# Shaping an antibody against ribosomal protein bS6

Our target was bS6, a protein of the small ribosomal subunit, from Katanobacteria. The site lay mostly on its beta strands, where charged side chains mingled with hydrophobic ones, and extended onto nearby loops and a helix.

The target sequence: MKKYELMLIANIDLGEQGAKDFFVSVKDMIQKMEGAIVREDYWGKRKFAYEIKGKSEGFYSVLEVTLESASLADLKTKLNRTSGVVRYLITALAK

The starting antibody Fv: VH: QVQLKESGPGLVAPSQSLSITCTVSGFSLRRKGVNWVRQPPEKGLEWLGMIIGPIFVEYNSALKSRLSITKDNSKSQVFLKMNSLQTDDTARYYCAMQESSEDLAYWGQGTLVTVSA VL: NIMMTQSPSSLAVSAGEKVTMSCKSSQSLYSPLPQKNRLAWYQQKPGQSPKLLIYWASTRASGVPDRFTGSGSGTDFTLTINSVQTEDLAVYYCHQDYSESTFGGGTKLEIK

The two are predicted to dock like this:
Amino acid sequence: MKKYELMLIANIDLGEQGAKDFFVSVKDMIQKMEGAIVREDYWGKRKFAYEIKGKSEGFYSVLEVTLESASLADLKTKLNRTSGVVRYLITALAK
Amino acid sequence: QVQLKESGPGLVAPSQSLSITCTVSGFSLRRKGVNWVRQPPEKGLEWLGMIIGPIFVEYNSALKSRLSITKDNSKSQVFLKMNSLQTDDTARYYCAMQESSEDLAYWGQGTLVTVSA
Amino acid sequence: NIMMTQSPSSLAVSAGEKVTMSCKSSQSLYSPLPQKNRLAWYQQKPGQSPKLLIYWASTRASGVPDRFTGSGSGTDFTLTINSVQTEDLAVYYCHQDYSESTFGGGTKLEIK
């Protein structure tokens, strides 16, 4: 099991509460994979440098999480199927 | 109100094992991590390890072979075990909780463990 | 492991003076996704547990007076107390969790 940093960008059309609810659902996915949420930093609404999927803004949250390396692929698959996600970035923390 | 309290044996003979219990309140061990830190008398702080979630544990690599961190979520307790004690393991042992967006924001008072014949 | 080197090991100042202390890491503590340096400062008063002062190099923890400021990035970090109070008598530790957690050796602050 390793630590990862995860940036989530939710669609602006969800509204702030909808984005927060979405971020809770991602935390629930991680916990169901026997992971944990070490840190959570909600950035709120930020402008993009370029339009993404026809939008110029999104809601940002940055998490530090624990996950098995094998669960990382399953998390990516679930995020890729979620219509509320504009983008996500995942990097392993140095050990 | 977040609180952590360490309870340990006080005095332990060399070559024996140390067991310390951290009892927590005001937060869920299911969601928040607990770290162990020790401080020898008149010396600095040394991180020992942390436990978070159902299965994640991380240890100080220099001490890993002697350490075990476990917990009981239903009792709100975290357990530190250290084997093969020597006199230089004499220290005040703290447990501390990492707040969501902060570092180790909440600390117990610590418990002094003396390793002496 | 990332080594954390604090200087000076001790210093003494009069109340009201400005104090600066250094923490240097053997590796960069900057994490690109959160866009933060994984560096914290702790205060430990005599006979007390450590208290978090600063996290992410420059963010004050809840309830910490604004006379405490953290600065720096990468490998070089500074804690500044802009008008030292008598209750600031303590040892100050820096801490990183970019990798396996480590603390610096501490800087002891005394009030003349």

Every structure and outcome here came from computational prediction rather than measurement, so real binding may differ. Numbering runs sequentially along each chain, and antibody residues are labelled heavy-chain or light-chain.

## 1. Heavy-chain I55R

We began with heavy-chain I55R in CDR-H2, and predicted affinity was higher than for the starting design. Isoleucine had rested against target Met1. Arginine kept that contact and also reached target Glu34 and Glu68, forming salt bridges. A long, positive side chain probably suited these acidic loop residues, and the substitution was carried forward.

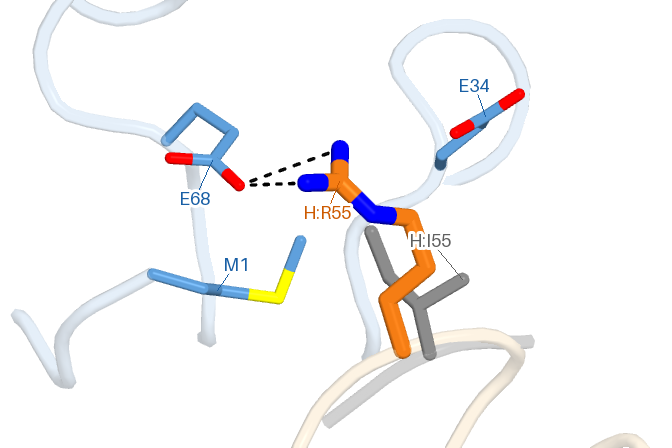
Heavy-chain I55R, with the old side chain gray, the new one orange, and target Met1, Glu34 and Glu68 blue. Dashes in these pictures mark polar contacts in a single prediction; some don't hold up in repeat predictions, and the text doesn't count them.

## 2. Heavy-chain F56D and Q98R, light-chain R38F

Heavy-chain F56D and Q98R with light-chain R38F gave far lower predicted affinity than the best design so far. Previously, heavy-chain Phe56 had covered target Met1, Lys2, Lys3 and Thr66, heavy-chain Gln98 had grazed target Val38 and Arg39, and light-chain Arg38 had formed salt bridges with target Glu5 and Glu64. The variant could not be placed reliably, so lost packing and charge pairing were only plausible explanations.

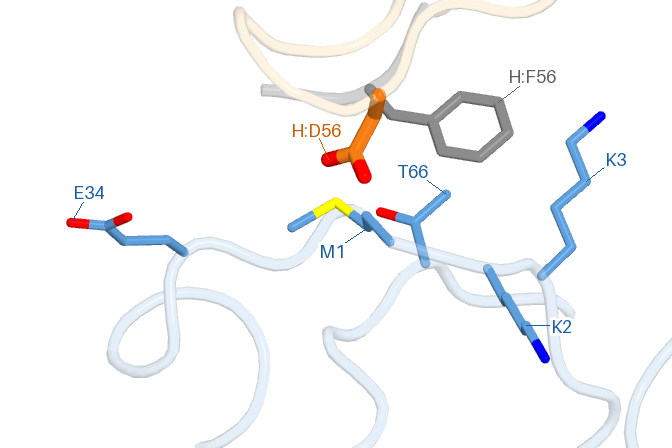
Heavy-chain F56D, overlaid on the earlier pose, beside target Met1, Lys2, Lys3 and Thr66.

## 3. Heavy-chain I52Q

With heavy-chain I52Q alone, predicted affinity was much lower. Glutamine still lay against target Ala36 and Val38, as isoleucine had, although heavy-chain Arg55 lost its packing against target Glu34. Those contacts hardly explained so large a drop. Perhaps the polar amide was poorly suited to this hydrophobic patch.

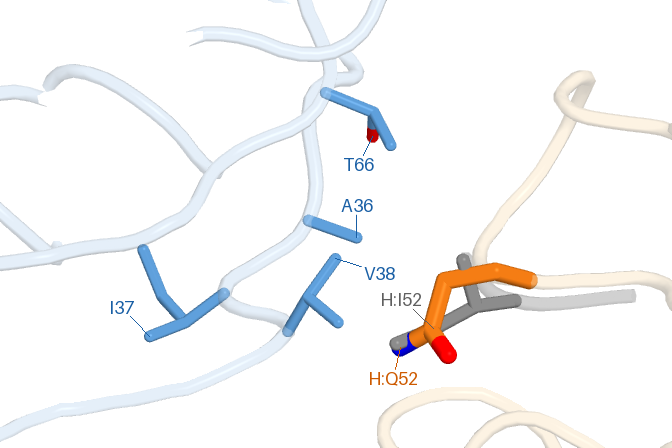
Heavy-chain I52Q near target Ala36, Ile37, Val38 and Thr66.

## 4. Heavy-chain R31S and S100K, light-chain P34H

This design combined heavy-chain R31S and S100K with light-chain P34H, and its predicted affinity was lower. Histidine kept proline's contacts with target Glu5 and Val62, hydrogen-bonded to that glutamate and reached target Asp41. But the hydrogen bond from heavy-chain Arg31 to target Gln31 disappeared, as did the backbone bond from heavy-chain Ser100 to target Glu40. Together with packing lost elsewhere, that may have outweighed the gains.

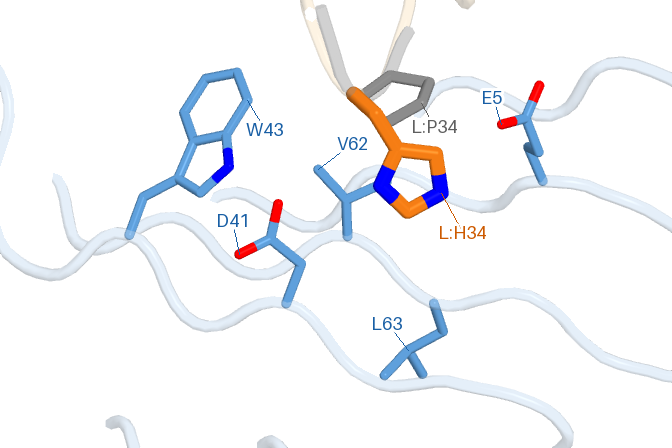
Light-chain P34H among target Glu5, Asp41, Trp43 and Val62.

## 5. Heavy-chain R31H, light-chain P34R and D97Q

Heavy-chain R31H with light-chain P34R and D97Q sent predicted affinity far lower. The new arginine formed a salt bridge with target Glu5. However, histidine lost the hydrogen bond to target Gln31, and glutamine made only a hydrogen bond to target Arg39, where aspartate had made a salt bridge. Removing that negative charge in CDR-L3 may have been costly, though it was not tested alone.

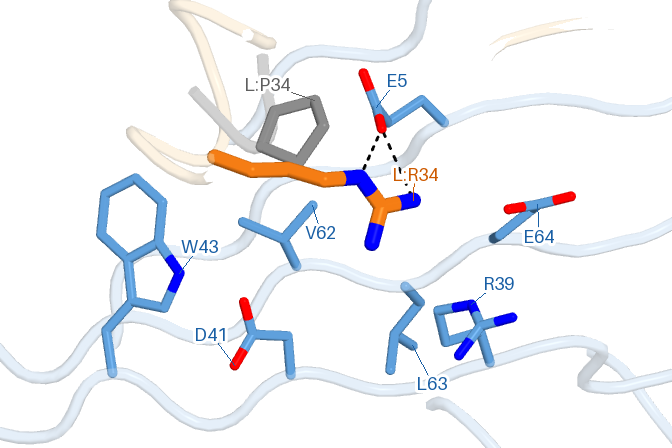
Light-chain P34R with target residues including Glu5, Arg39 and Val62.

## 6. Heavy-chain D103F, light-chain R38P and D97E

Next came heavy-chain D103F with light-chain R38P and D97E, for which predicted affinity was lower. Phenylalanine made fuller contact with target Arg39, while glutamate preserved the salt bridge to that residue and added a backbone hydrogen bond. Proline, though, gave up arginine's salt bridges to target Glu5 and Glu64 and its contact with target Leu93, which seemed the likeliest cost.

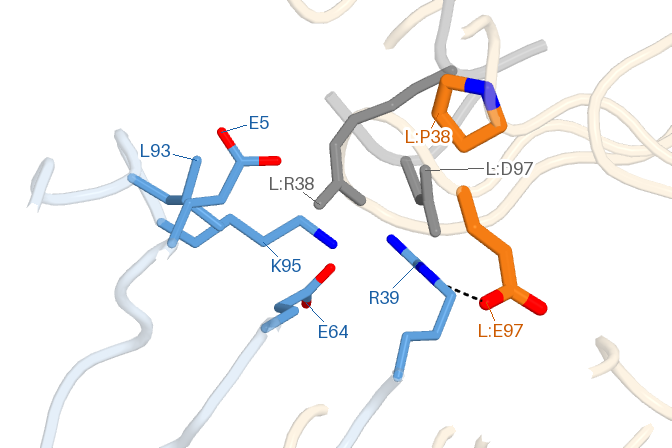
Light-chain R38P and D97E with target Glu5, Arg39, Glu64 and Leu93.

## 7. Light-chain L33N

The single substitution light-chain L33N left predicted affinity far lower. This CDR-L1 leucine had nestled against target Glu5, Leu6, Met7 and Leu89. With asparagine, the arrangement of the complex became uncertain, suggesting that a small polar group could not replace leucine on this largely hydrophobic surface.

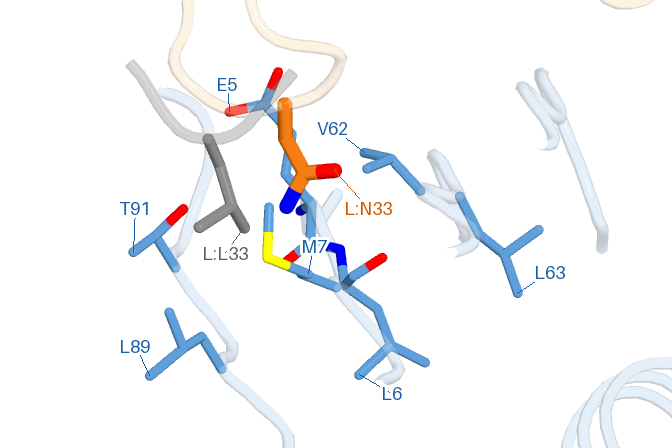
Light-chain L33N, overlaid on the earlier pose, near target Glu5, Leu6, Met7 and Leu89.

## 8. Light-chain S31I

For light-chain S31I, in the same loop, predicted affinity was much lower. Serine had hydrogen-bonded to target Glu5. No dependable complex emerged with isoleucine, which presumably put nonpolar bulk beside a carboxylate while removing its bonding partner.

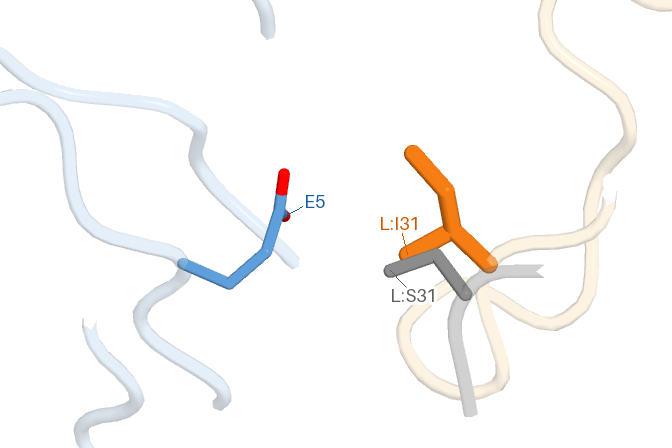
Light-chain S31I beside target Glu5.

## 9. Heavy-chain M50F and F56D, light-chain L33A

Combining heavy-chain M50F and F56D with light-chain L33A made predicted affinity far lower. Methionine had only brushed target Lys3, but the other substitutions removed the ring lying over the target's N-terminus and shortened the side chain meeting target Met7 and Leu89. Either loss could have mattered, and the modelled complex was too uncertain to say more.

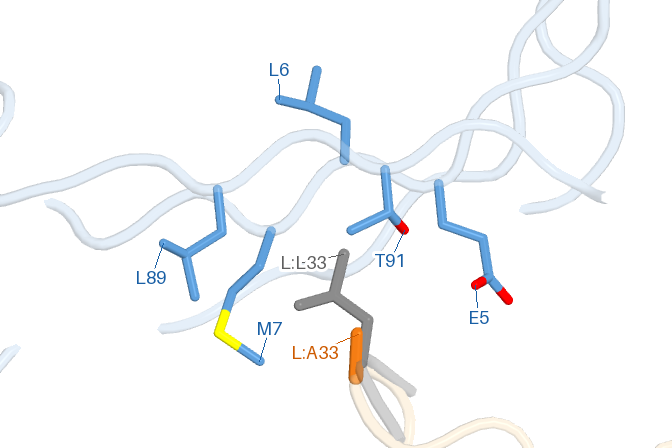
Light-chain L33A, overlaid on the earlier pose, near target Glu5, Met7 and Leu89.

## 10. Light-chain S31N

Light-chain S31N gave much lower predicted affinity. Asparagine could in principle have replaced serine's hydrogen bond to target Glu5, yet the antibody found no convincing placement. Since both polar and nonpolar replacements fared badly, serine's small size or precise geometry probably mattered.

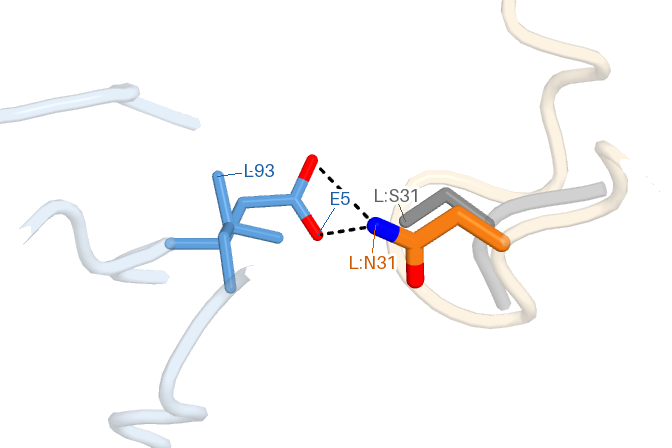
Light-chain S31N with target Glu5 and Leu93.

## 11. Heavy-chain R31F, Q98L and E99R

With heavy-chain R31F, Q98L and E99R together, predicted affinity was higher. In CDR-H1, phenylalanine lay against target Gln31, replacing a hydrogen bond. In CDR-H3, leucine settled against target Arg39, which glutamine had only skimmed, while heavy-chain position 99 had no steady contact before or after.

The new packing may have offset some costs: heavy-chain Arg55 lost packing against target Glu34, and light-chain Asp97 came near the like-charged target Glu64. No substitution could be credited individually, and all three were carried forward.

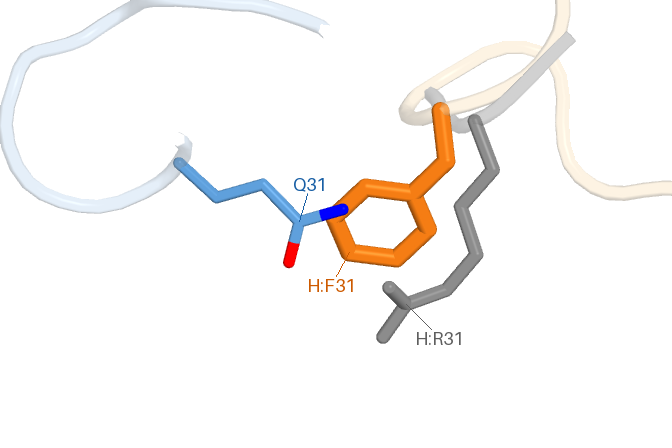
Heavy-chain R31F beside target Gln31.

## 12. Heavy-chain G53P and E58K, light-chain D97G

Heavy-chain G53P and E58K with light-chain D97G had far lower predicted affinity than the updated best design so far. Heavy-chain Glu58 had formed a salt bridge with target Lys3, and light-chain Asp97 with target Arg39. Reversing one charge and deleting the other probably hurt, and proline may have strained CDR-H2 near target Ala36. There was no trustworthy complex to distinguish these possibilities.

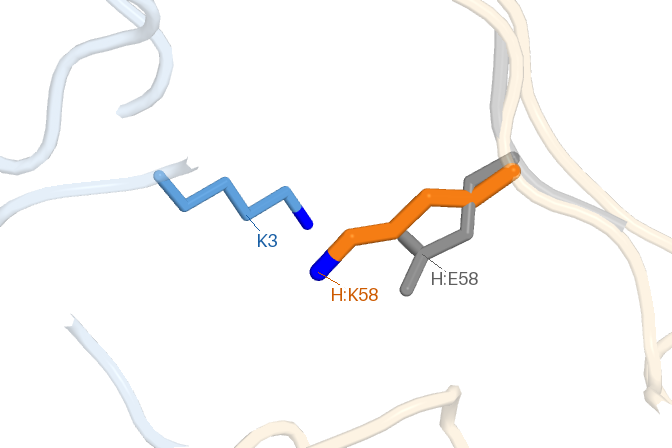
Heavy-chain E58K, overlaid on the earlier pose, beside target Lys3.

## 13. Heavy-chain G53Y

After heavy-chain G53Y, predicted affinity was much lower. Glycine had sat lightly beside target Ala36, whereas tyrosine reached target Gln31, which also gained a hydrogen bond from heavy-chain Arg30. Meanwhile, heavy-chain Arg55 lost its contact with target Met1 and its salt bridge to target Glu68, and heavy-chain Phe56 lost target Lys2. The added bulk apparently unsettled its neighbours.

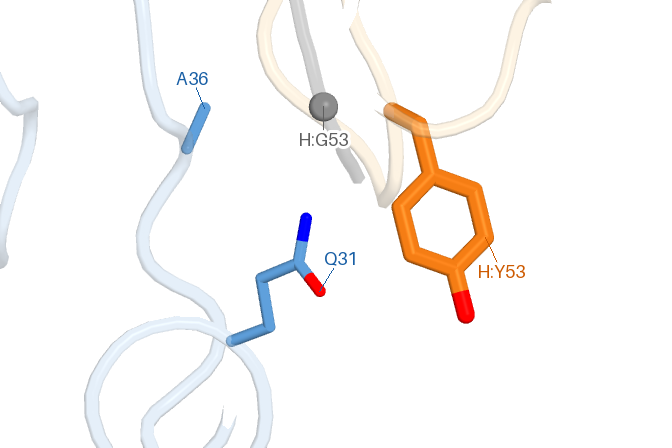
Heavy-chain G53Y with target Gln31 and Ala36.

## 14. Heavy-chain F56Y and D103N, light-chain P34S

Heavy-chain F56Y and D103N with light-chain P34S yielded higher predicted affinity. Tyrosine preserved the ring's contacts with target Met1, Lys2, Lys3 and Thr66, and asparagine, like aspartate, scarcely met target Arg39. Serine hydrogen-bonded to target Glu5, where proline had simply rested.

Elsewhere, light-chain Lys36 gained a salt bridge to target Asp41, though designs 4 to 6 had also gained it. Heavy-chain Arg55 and Leu98 added packing, and light-chain Asp97 no longer sat close to target Glu64. The benefit may have been shared, and all three substitutions were kept.

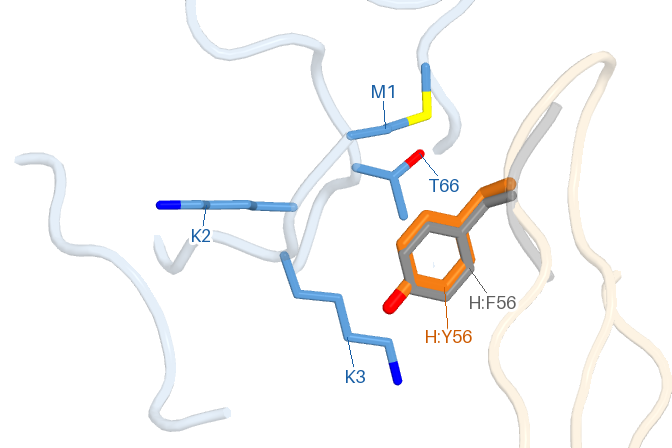
Heavy-chain F56Y with target Met1, Lys2, Lys3 and Thr66.

## 15. Heavy-chain I52F and R55Y, light-chain R38K

Adding heavy-chain I52F and R55Y and light-chain R38K to the best design so far made predicted affinity far lower. The new contacts could not be established. Phenylalanine may have crowded target Ala36 and Val38, and tyrosine lacked the charge to pair with target Glu34 and Glu68. Lysine stayed positive but might not have spanned target Glu5 and Glu64 as arginine had.

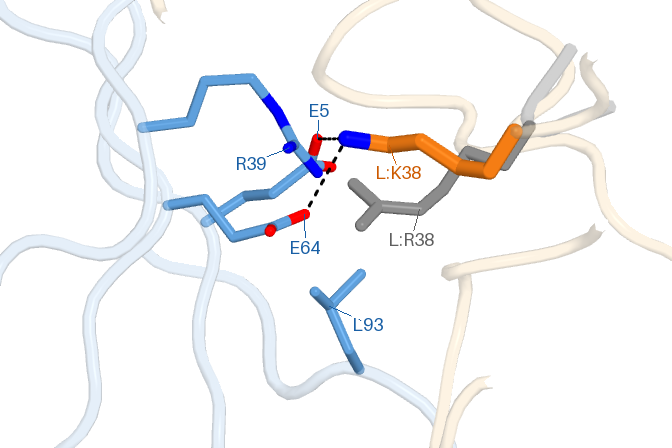
Light-chain R38K with target Glu5, Arg39, Glu64 and Leu93.

## 16. Light-chain L33W

With light-chain L33W, predicted affinity came out much lower. Leucine had touched target Glu5, Met7, Leu89, Ile90 and Thr91. Tryptophan retained only target Leu89 and Thr91, adding a hydrogen bond to the latter. Alongside the asparagine and alanine designs, this suggested that shape mattered here as well as hydrophobicity.

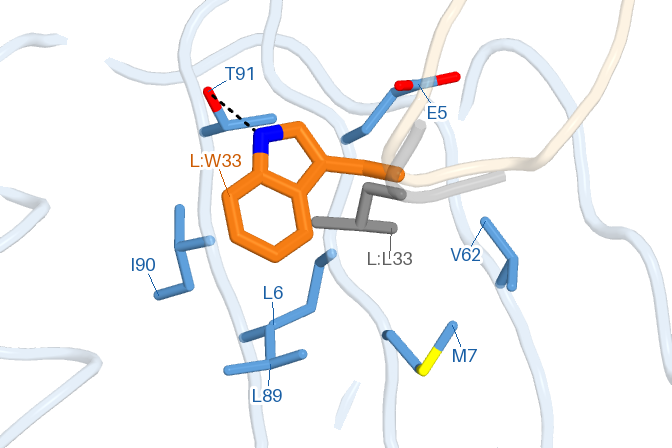
Light-chain L33W among target Glu5, Met7, Leu89, Ile90 and Thr91.

## What the predictions favored

Design 14 was the best overall, with far higher predicted affinity than the start. It carried heavy-chain R31F, I55R, F56Y, Q98L, E99R and D103N, plus light-chain P34S.

Its sequence: VH: QVQLKESGPGLVAPSQSLSITCTVSGFSLRFKGVNWVRQPPEKGLEWLGMIIGPRYVEYNSALKSRLSITKDNSKSQVFLKMNSLQTDDTARYYCAMLRSSENLAYWGQGTLVTVSA VL: NIMMTQSPSSLAVSAGEKVTMSCKSSQSLYSPLSQKNRLAWYQQKPGQSPKLLIYWASTRASGVPDRFTGSGSGTDFTLTINSVQTEDLAVYYCHQDYSESTFGGGTKLEIK

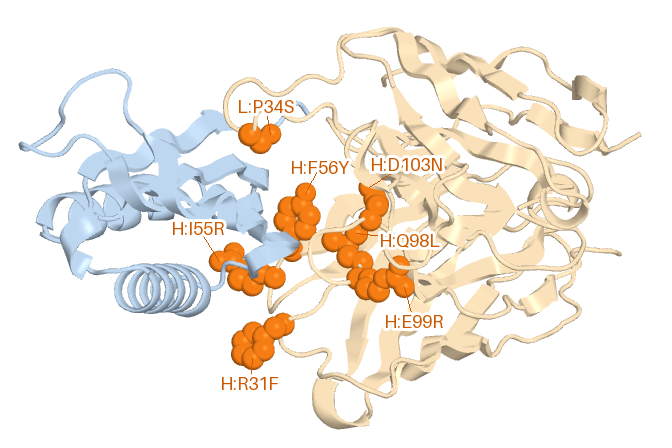
The final complex, with the target pale blue, the antibody pale orange and side chains differing from the start as orange spheres.

So what did this target want? On the heavy chain, the predictions favored hydrophobic Ile52 against target Ala36 and Val38, and positive Arg55 beside target Glu34 and Glu68. Combined substitutions gave less direct support for a heavy-chain aromatic ring at 56 over the target's N-terminus, heavy-chain Glu58 opposite target Lys3, and packing from heavy-chain Phe31 and Leu98.

On the light chain, they favored small Ser31 bonding to target Glu5, and Leu33 fitted against target Met7 and Leu89. Less directly, they supported light-chain Ser34 near target Glu5, light-chain Arg38 bridging target Glu5 and Glu64, and an acid at light-chain 97 facing target Arg39.

The predictions argued against polar replacements at heavy-chain 52 or light-chain 33, extra bulk at heavy-chain 53 or light-chain 31 and 33, and combinations that broke established charge pairs. A new contact was generally not enough when it came at the expense of that existing fit.